The target is an HMA domain-containing protein from Clostridia, and the sequence used may be only one domain of it. The site is a stretch of β-sheet that mixes charged and small hydrophobic side chains, bordered by loops and a helix. The binder is an antibody Fv of 239 residues.

Target sequence: MNVTKFSVENLNSSSDIESMRGAVQSLDGVHAVRVDNVSNTITVEYEDNLSTKKISDTINRYKQVRH

Starting design: VH: QVQLVQSGAEVKKPGSSVKVSCKASGGRISFAYIGWVRQAPGQGLEWVGSVDFFDGITNYARKFQGRVTITADKSSNIAYMELTSLRFEDTAVYYCARIGDPTVSLSGGRSGRILGVWGQGTTVTVSS VL: QSALTQPPSASGSPGQSVTISCTGTYNDIGGYNGVSWYQQHAGKVPKLMIFEFSKRASGVPDRFSGSKSGNTASLTVSGLQAEDEADYYCSSYDSSLNNFVFGGGTKLTVL

Predicted structure:
Amino acid sequence: MNVTKFSVENLNSSSDIESMRGAVQSLDGVHAVRVDNVSNTITVEYEDNLSTKKISDTINRYKQVRH
Amino acid sequence: QVQLVQSGAEVKKPGSSVKVSCKASGGRISFAYIGWVRQAPGQGLEWVGSVDFFDGITNYARKFQGRVTITADKSSNIAYMELTSLRFEDTAVYYCARIGDPTVSLSGGRSGRILGVWGQGTTVTVSS
Amino acid sequence: QSALTQPPSASGSPGQSVTISCTGTYNDIGGYNGVSWYQQHAGKVPKLMIFEFSKRASGVPDRFSGSKSGNTASLTVSGLQAEDEADYYCSSYDSSLNNFVFGGGTKLTVL
């Protein structure tokens, strides 16, 4: 079981946040998703066989992941 | 369901320190933010600070910078708030609270700063 | 940290409606996320009533409602009952301060 915190661009729309959270939550192997629009982060708990790239690609459909 | 149980009342002398504990149970505590709010007698609610259980990153209100240390122990599911150089005006009830939407599971948690689950409070009395 | 302004008191008779205001700025109420409202009976812990301006927390009766207009959030208690007598606090996260802010509180008296 892995946990990764992704930094993203400014999270200021509640509809975008809900859509993004839902998409990440729906990935096979994702157990939990926490979206924080104060720190502009998304924290994901997921199984070892799910890649961070798959998660970040899903996030990037909505908001740019930052490094 | 998340539940928060705090340590018992404390009587302290000015200039000393206090460390209040907040044991969390239920939910995914590794995803919890734990916030601390205080209330002096007859006064309103005042934000102290928070800790992210995942990585221990803290955020302190400016008023408490330099006097407060908030920590998280993932192995025991306990958050701590330590306040040093106590003054008479630090006499208050200190609450811990889980930050997040109380109606959404950790797997579907909503962002934002909502204090949905509160501990029972810890009375700290600073008296000579 | 009294960036959010509430009236210090409010009152009404049983069955009436009472509205409590919470006025802030763009950096807390006007721009982003969610005003929450907390009820606190004397000697008790605060209880979340409303979040995201208008959503009721689990178990909160329909007679509690919330709204927003510009930089002002409002809590309305309709069908006022004796047990509604309590202190009410609004809160928001102020992005310019990177900090929670609470209103000063409103003591609601049921006459």
């Amino acid at each position: 079981m892995n946990v990764t915190k992704f930094s993203v661009e400014n999270l200021n729309s509640s509809s975008d946040i809900e859509s993004m959270r839902g998409a990440v939550q729906s990935l096979d192997g994702v157990h939990a998703v926490r979206v924080d629009n104060v720190s502009n982060t998304i924290t994901v708990e997921y199984e070892d066989n799910l890649s961070t790239k798959k998660i970040s690609d899903t996030i990037n459909r909505y908001k740019q992941v930052r490094h | 369901q998340v539940q928060l149980v705090q340590s018992g009342a404390e009587v302290k002398k000015p200039g000393s320190s206090v460390k209040v504990s907040c044991k969390a149970s239920g939910g995914r505590i590794s995803f919890a933010y734990i916030g601390w709010v205080r209330q002096a007698p007859g006064q309103g609610l005042e934000w102290v600070g928070s800790v992210d259980f995942f990585d221990g990153i803290t955020n302190y209100a400016r008023k408490f910078q330099g006097r407060v240390t908030i920590t998280a122990d993932k192995s025991s599911n306990i958050a701590y708030m330590e306040l040093t150089s106590l003054r008479f005006e630090d006499t208050a009830v200190y609450y811990c609270a889980r930050i997040g939407d109380p109606t959404v599971s950790l797997s579907g948690g909503r962002s934002g700063r909502i204090l949905g689950v509160w501990g029972q409070g810890t009375t700290v009395t600073v008296s000579s | 940290q009294s960036a959010l302004t509430q009236p210090p008191s409010a009152s009404g008779s049983p069955g009436q409606s009472v509205t409590i205001s919470c006025t802030g700025t763009y950096n807390d109420i006007g721009g982003y996320n969610g005003v929450s409202w907390y009820q606190q009976h004397a000697g008790k812990v605060p209880k979340l009533m409303i979040f995201e301006f208008s959503k009721r927390a689990s178990g909160v009766p329909d007679r509690f409602s919330g709204s927003k207009s510009g930089n002002t959030a409002s809590l309305t208690v309709s069908g006022l009952q004796a047990e509604d007598e309590a202190d009410y606090y609004c809160s928001s996260y102020d992005s310019s301060l990177n900090n929670f802010v609470f209103g000063g509180g409103t003591k609601l008296t049921v006459l």

Binder residues are labelled HC (heavy chain) or LC (light chain) and numbered sequentially along each chain; unlabelled residues belong to the target. Every structure and every effect on binding comes from a model's prediction, and none is measured.

At the start, HC F31 lies across the sheet. HC D52 and HC D55 pair with basic target residues, while HC R28, HC R110 and HC R113 pair with acidic ones. Each round mutates the running best, initially this design, and is judged against it.

Round 1 combines HC G108D and HC S111I in CDR-H3. The glycine only grazes target R21 and V33, and the serine N37. This variant is predicted to gain affinity and becomes the running best. The pose shifts: HC D108 lightly touches S14, I17 and E18, while HC I111 rests against R34, V35 and D36 and forms a backbone-to-backbone hydrogen bond with V35. A firmer hold on that strand may explain the gain, though neither mutation is tested alone.

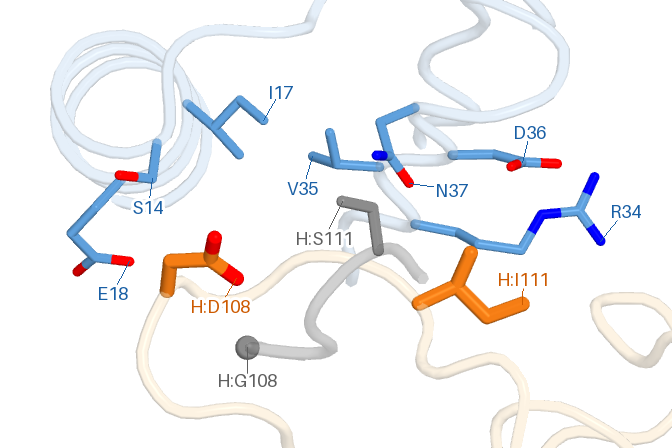
HC G108D and HC S111I near target S14, I17, E18 and R34 to N37, with old side chains gray, new ones orange and target residues blue. Only one of the repeated predictions is pictured each time, with dashes for its possible hydrogen bonds; the text follows the consensus of the predictions, so the two can differ.

Round 2 makes HC R28T in CDR-H1 and HC D52S in CDR-H2. The arginine contacts target A32 and forms a salt bridge with E45; the aspartate pairs with K5 and R34. Predicted binding drops sharply. The model finds no reliable pose, plausibly because two short, neutral side chains cannot replace those salt bridges.

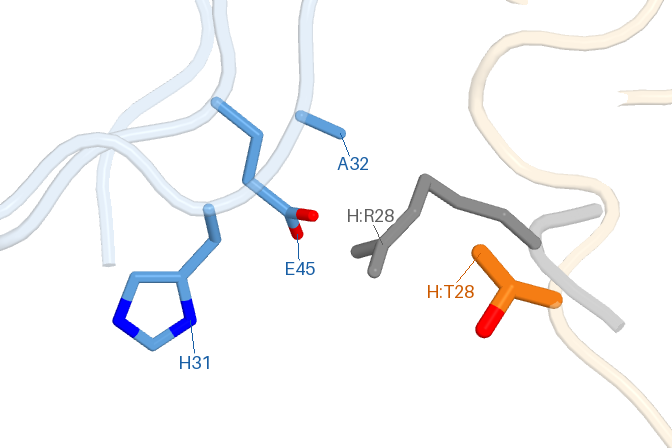
HC R28T, overlaid on the earlier pose, with target H31, A32 and E45.

Round 3 introduces HC G109N and HC R110Q. The glycine brushes target E18, R21 and V35, and the arginine now lies against I17 and N37. The model says the pair weakens the interface. HC N109 makes only light contacts, while HC Q110 moves to R34 and D36 and bonds to the V35 backbone. HC I111 loses R34 and HC F31 loses V44 and E45, so the rearrangement seems to cost more than it adds.

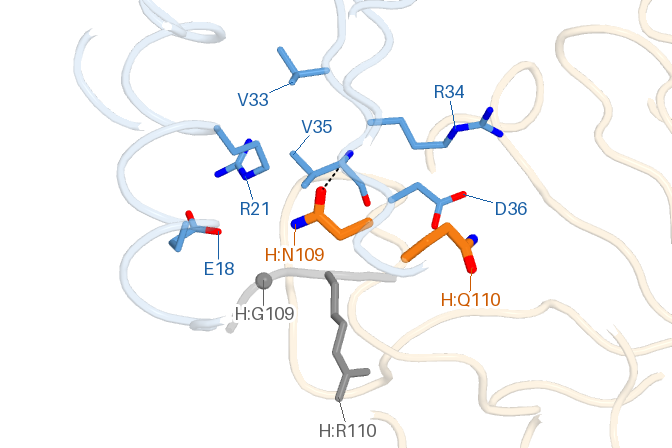
HC G109N and HC R110Q with target E18, R21 and V33 to D36, the old binder overlaid on the new pose.

Round 4 tests HC Y33V in CDR-H1, where the tyrosine sits against target R34 and D36 and hydrogen-bonds to D36. Per the model, binding moves steeply downward, and no pose is dependable. Valine probably fails because it has neither the ring's reach nor its hydroxyl.

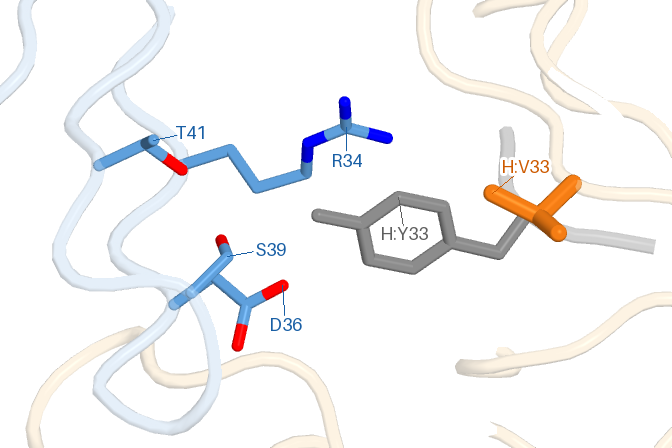
HC Y33V with target R34, D36, S39 and T41.

Round 5 pairs HC R28M with HC D52W, replacing the partner of target E45 and that of K5 and R34. The variant is predicted to lose much of its affinity and cannot be placed with confidence. As in round 2, lost charge pairing is a likely cause, and tryptophan may also crowd the site.

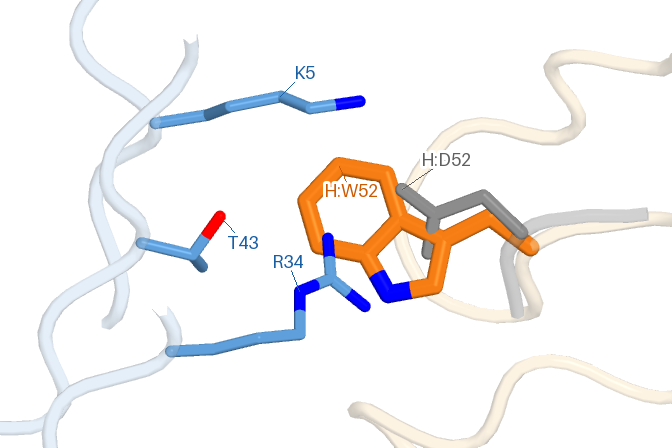
HC D52W, overlaid on the earlier pose, with target K5, R34 and T43.

Round 6 makes HC G109W and, in CDR-L3, LC Y93W. The glycine skims target E18, R21 and V35, and the tyrosine leans on V38. Computed binding drops. HC W109 lies against E18 and R21 and LC W93 keeps V38, but the pose shifts and HC I111 loses its packing with V35. The added bulk may pull CDR-H3 out of position.

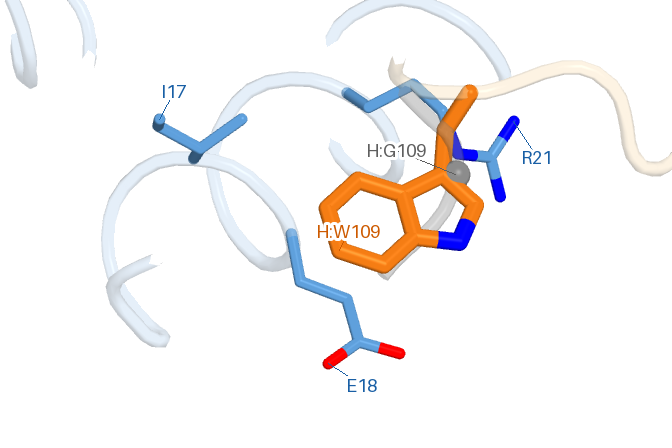
HC G109W with target I17, E18 and R21.

Round 7 combines HC Y33I, at the tyrosine contacting target R34 and D36, with HC G109L, at the glycine beside the helix. The model says these mutations greatly weaken the interface, and it offers no trustworthy pose. Given round 4, losing the tyrosine could be explanation enough.

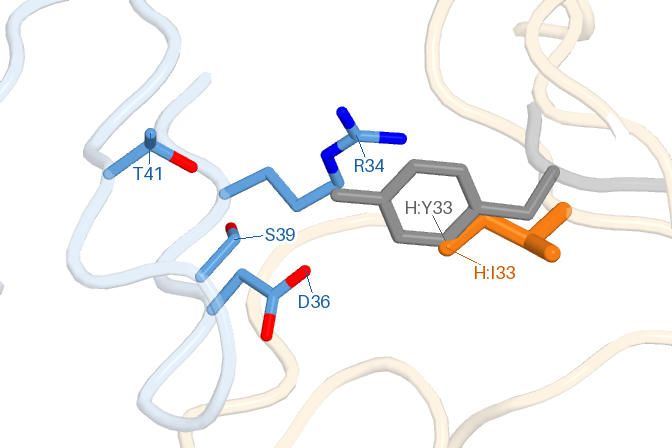
HC Y33I with target R34, D36, S39 and T41.

Round 8 replaces two phenylalanines through HC F31M and HC F54S. The first covers target V3, A32 to R34 and T43 to E45; the second touches V3 and K5. Per the model, binding moves upward, and both mutations are carried forward. HC M31 keeps the same contacts, including a backbone hydrogen bond to R34, and HC S54 also hydrogen-bonds to R34. HC S30 gains a hydrogen bond to E45, and new packing joins HC D55 to K5 and LC S95 to V38, although HC R28, HC Y33 and HC I111 each lose some. Shedding two rigid rings may let the polar groups settle closer.

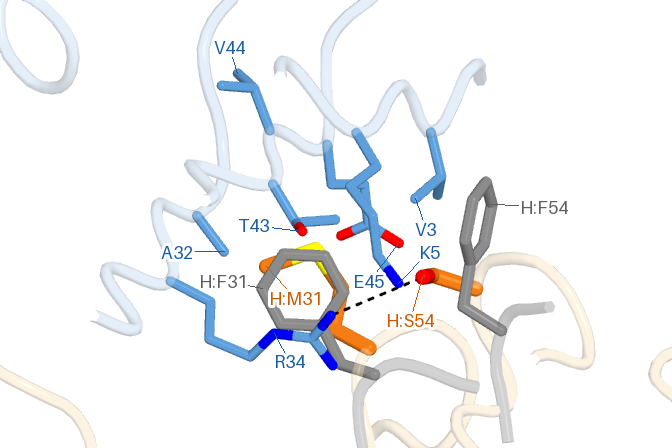
HC F31M and HC F54S with target V3, K5, A32, R34 and T43 to E45.

Round 9 tests HC G112A, at a CDR-H3 position with no stable target contact. The variant is expected to keep about the same affinity, and the running best is unchanged. The alanine also stays clear of the target. A new backbone hydrogen bond between HC D108 and E18 may offset contacts lost by HC M31, HC R113 and LC Y32.

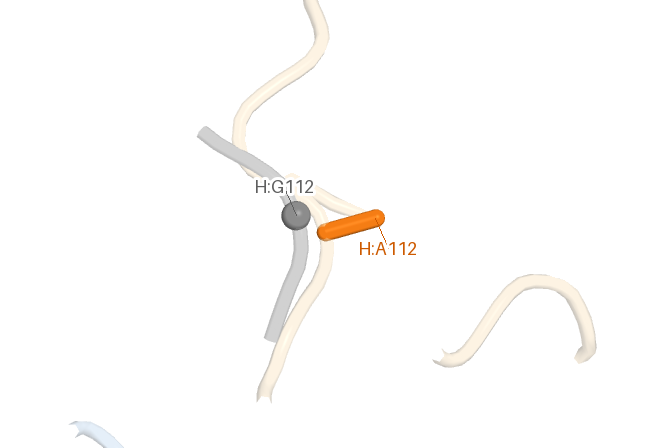
HC G112A, with no target residue near enough to draw.

Round 10 makes HC D55T and, in CDR-L1, LC Y32T. The aspartate forms a salt bridge with target K5, while the tyrosine hydrogen-bonds to N37 and touches V38. Predicted binding drops heavily. HC T55 only grazes K5 and LC T32 has no lasting contact, so the binder appears to loosen at two separate points.

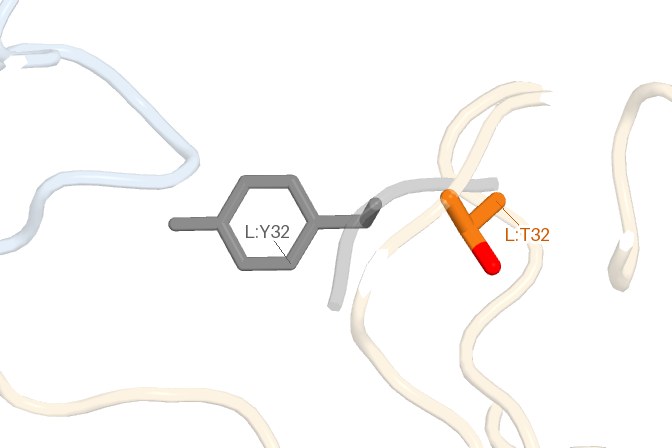
LC Y32T, the old binder overlaid on the new pose, with no target residue near enough to draw.

Round 11 introduces HC R28K and HC D55W, at residues paired with target E45 and K5 respectively. The model says the interface weakens severely, leaving the pose uncertain. Since lysine retains a positive charge, suspicion falls more on losing the aspartate, but the two effects are not separated.

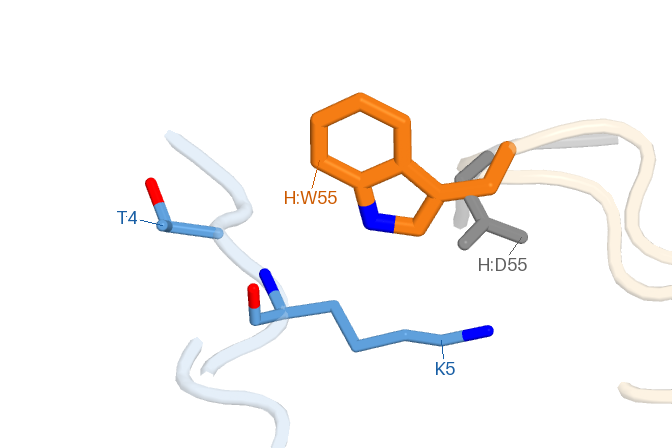
HC D55W, overlaid on the earlier pose, with target T4 and K5.

Round 12 tests HC D52E, lengthening the acid that bridges target K5 and R34 by one methylene. Per the model, binding moves downward. Both salt bridges survive, but HC M31 loses V44 and E45, and HC D55 no longer packs against K5. The longer side chain probably holds its neighbours away, suggesting that length matters here as well as charge.

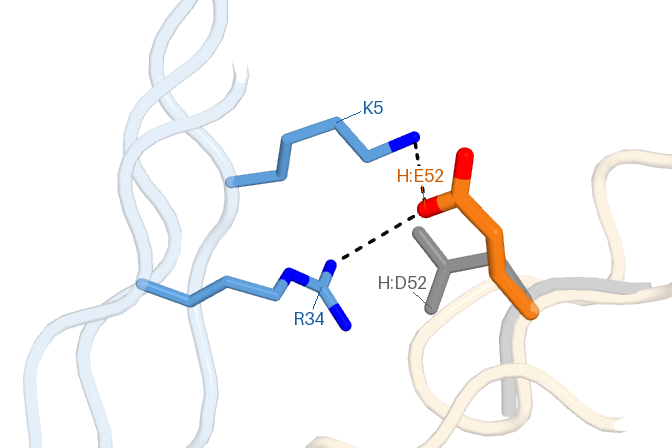
HC D52E with target K5 and R34.

Round 13 makes LC A57P in CDR-L2, where the alanine has no persistent contact with the target. The variant is predicted to gain affinity and becomes the running best. The proline makes no stable contact either, yet HC Y33 regains its packing with D36 and HC D108 settles against I17. Proline may stiffen the local backbone, but the contacts do not show how the effect reaches the interface.

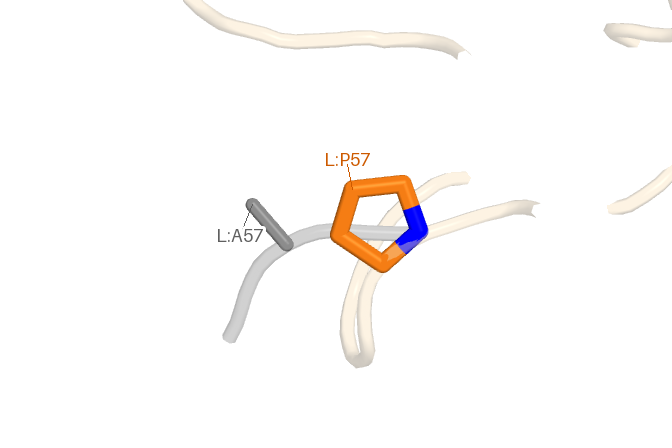
LC A57P, with no target residue near enough to draw.

Round 14 combines HC S54K and LC Y93Q. The serine now only brushes target V3, K5, R34 and T43, and the tyrosine rests on V38. Modelled binding drops sharply. HC K54 reaches V3 and LC Q93 keeps V38, but HC S30 loses its bond to E45 and HC M31 loses V44 and E45. A lysine beside K5 and R34 may be repelled, though the glutamine could contribute too.

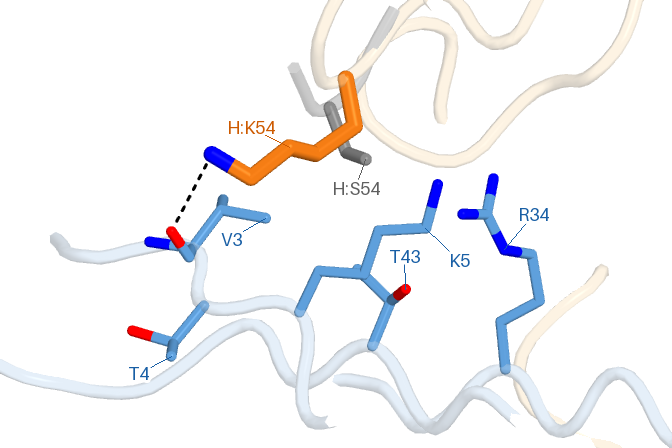
HC S54K with target V3, T4, K5, R34 and T43.

Round 15 pairs HC D55P with LC Y93D, changing residues that contact target K5 and V38 respectively. The model says the interface weakens greatly, and no convincing pose emerges. Proline removes a salt bridge and constrains the loop, while aspartate suits a valine neighbour poorly; either could be responsible.

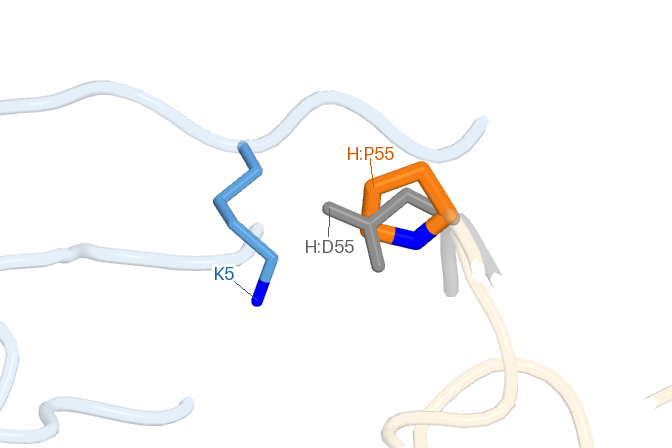
HC D55P with target K5.

Round 16 makes HC R110G and LC Y32L. The arginine lies against target I17 and N37, and the tyrosine by now only skims N37. Per the model, binding moves far downward. HC G110 bonds to the V35 backbone, and LC L32 lightly touches N12, N37 and V38. HC I111 trades R34 for I17, R21 and V35, while HC D108 loses I17. As in round 3, replacing the arginine seems to rearrange CDR-H3 unfavourably.

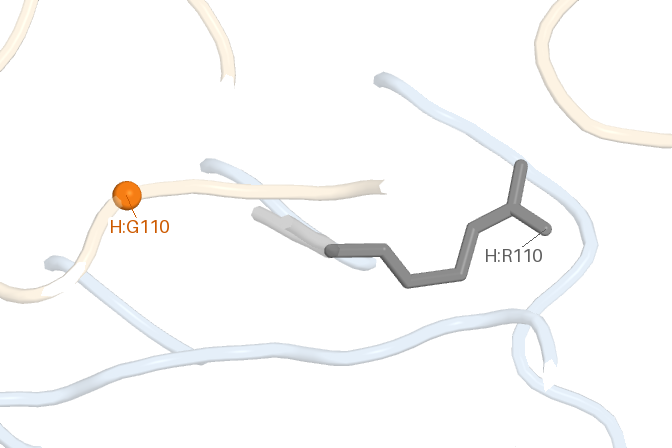
HC R110G, the old binder overlaid on the new pose, with no target residue near enough to draw.

Round 17 introduces HC Y33H and LC S95T. The tyrosine now packs against and hydrogen-bonds to both target R34 and D36, and the serine touches V38. The variant is predicted to lose much of its affinity. HC H33 scarcely reaches R34, LC T95 only grazes V38, and LC Y93 loses its packing there. Histidine is aromatic and polar, but probably too short to stand in for tyrosine.

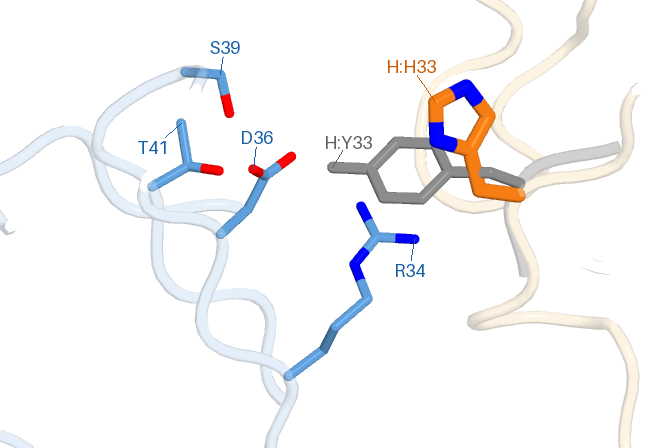
HC Y33H with target R34, D36, S39 and T41.

Round 18 tests HC D52A alone, at the aspartate paired with target K5 and R34. Predicted binding drops steeply, with no reliable pose. This points to a need for the carboxylate, whose loss could also account for rounds 2 and 5.

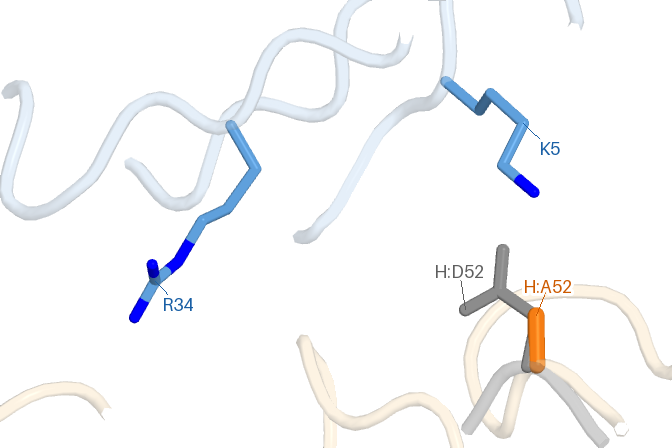
HC D52A with target K5 and R34.

The overall best is the design from round 13, carrying HC F31M, HC F54S, HC G108D, HC S111I and LC A57P. Its predicted binding is far better than that of the start, although the modelled interface is only moderately confident.

Final design: VH: QVQLVQSGAEVKKPGSSVKVSCKASGGRISMAYIGWVRQAPGQGLEWVGSVDFSDGITNYARKFQGRVTITADKSSNIAYMELTSLRFEDTAVYYCARIGDPTVSLSDGRIGRILGVWGQGTTVTVSS VL: QSALTQPPSASGSPGQSVTISCTGTYNDIGGYNGVSWYQQHAGKVPKLMIFEFSKRPSGVPDRFSGSKSGNTASLTVSGLQAEDEADYYCSSYDSSLNNFVFGGGTKLTVL

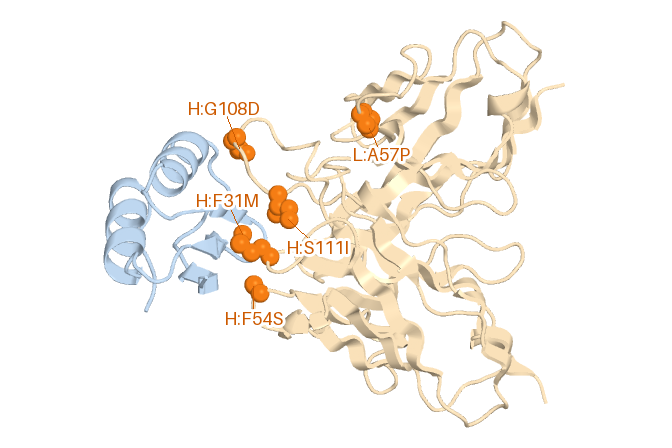
The final complex, with the target pale blue, the binder pale orange and side chains that differ from the start as orange spheres.

The predictions favour a binder that meets target K5 and R34 with acids. Aspartate is preferred at HC 52, even over glutamate, and apparently at HC 55, which is changed only in pairs. They favour tyrosine at HC 33, reaching R34 and D36, and a flexible hydrophobic methionine at HC 31 together with a small serine at HC 54, while HC S30 hydrogen-bonds to E45. In CDR-H3, the preferred arrangement puts HC D108 and HC R110 against I17, HC I111 along the strand from R34 to D36, and HC R113 in a salt bridge with D36. LC Y93 and LC S95 cover V38, and proline at LC 57 seems to help indirectly.

The clearest changes to avoid are removing the charge at HC 52 and shortening HC Y33. On the less certain evidence of paired mutations, the predictions also disfavour a positive charge at HC 54, larger residues in place of HC G109, and replacing HC R110, LC Y32 or LC Y93.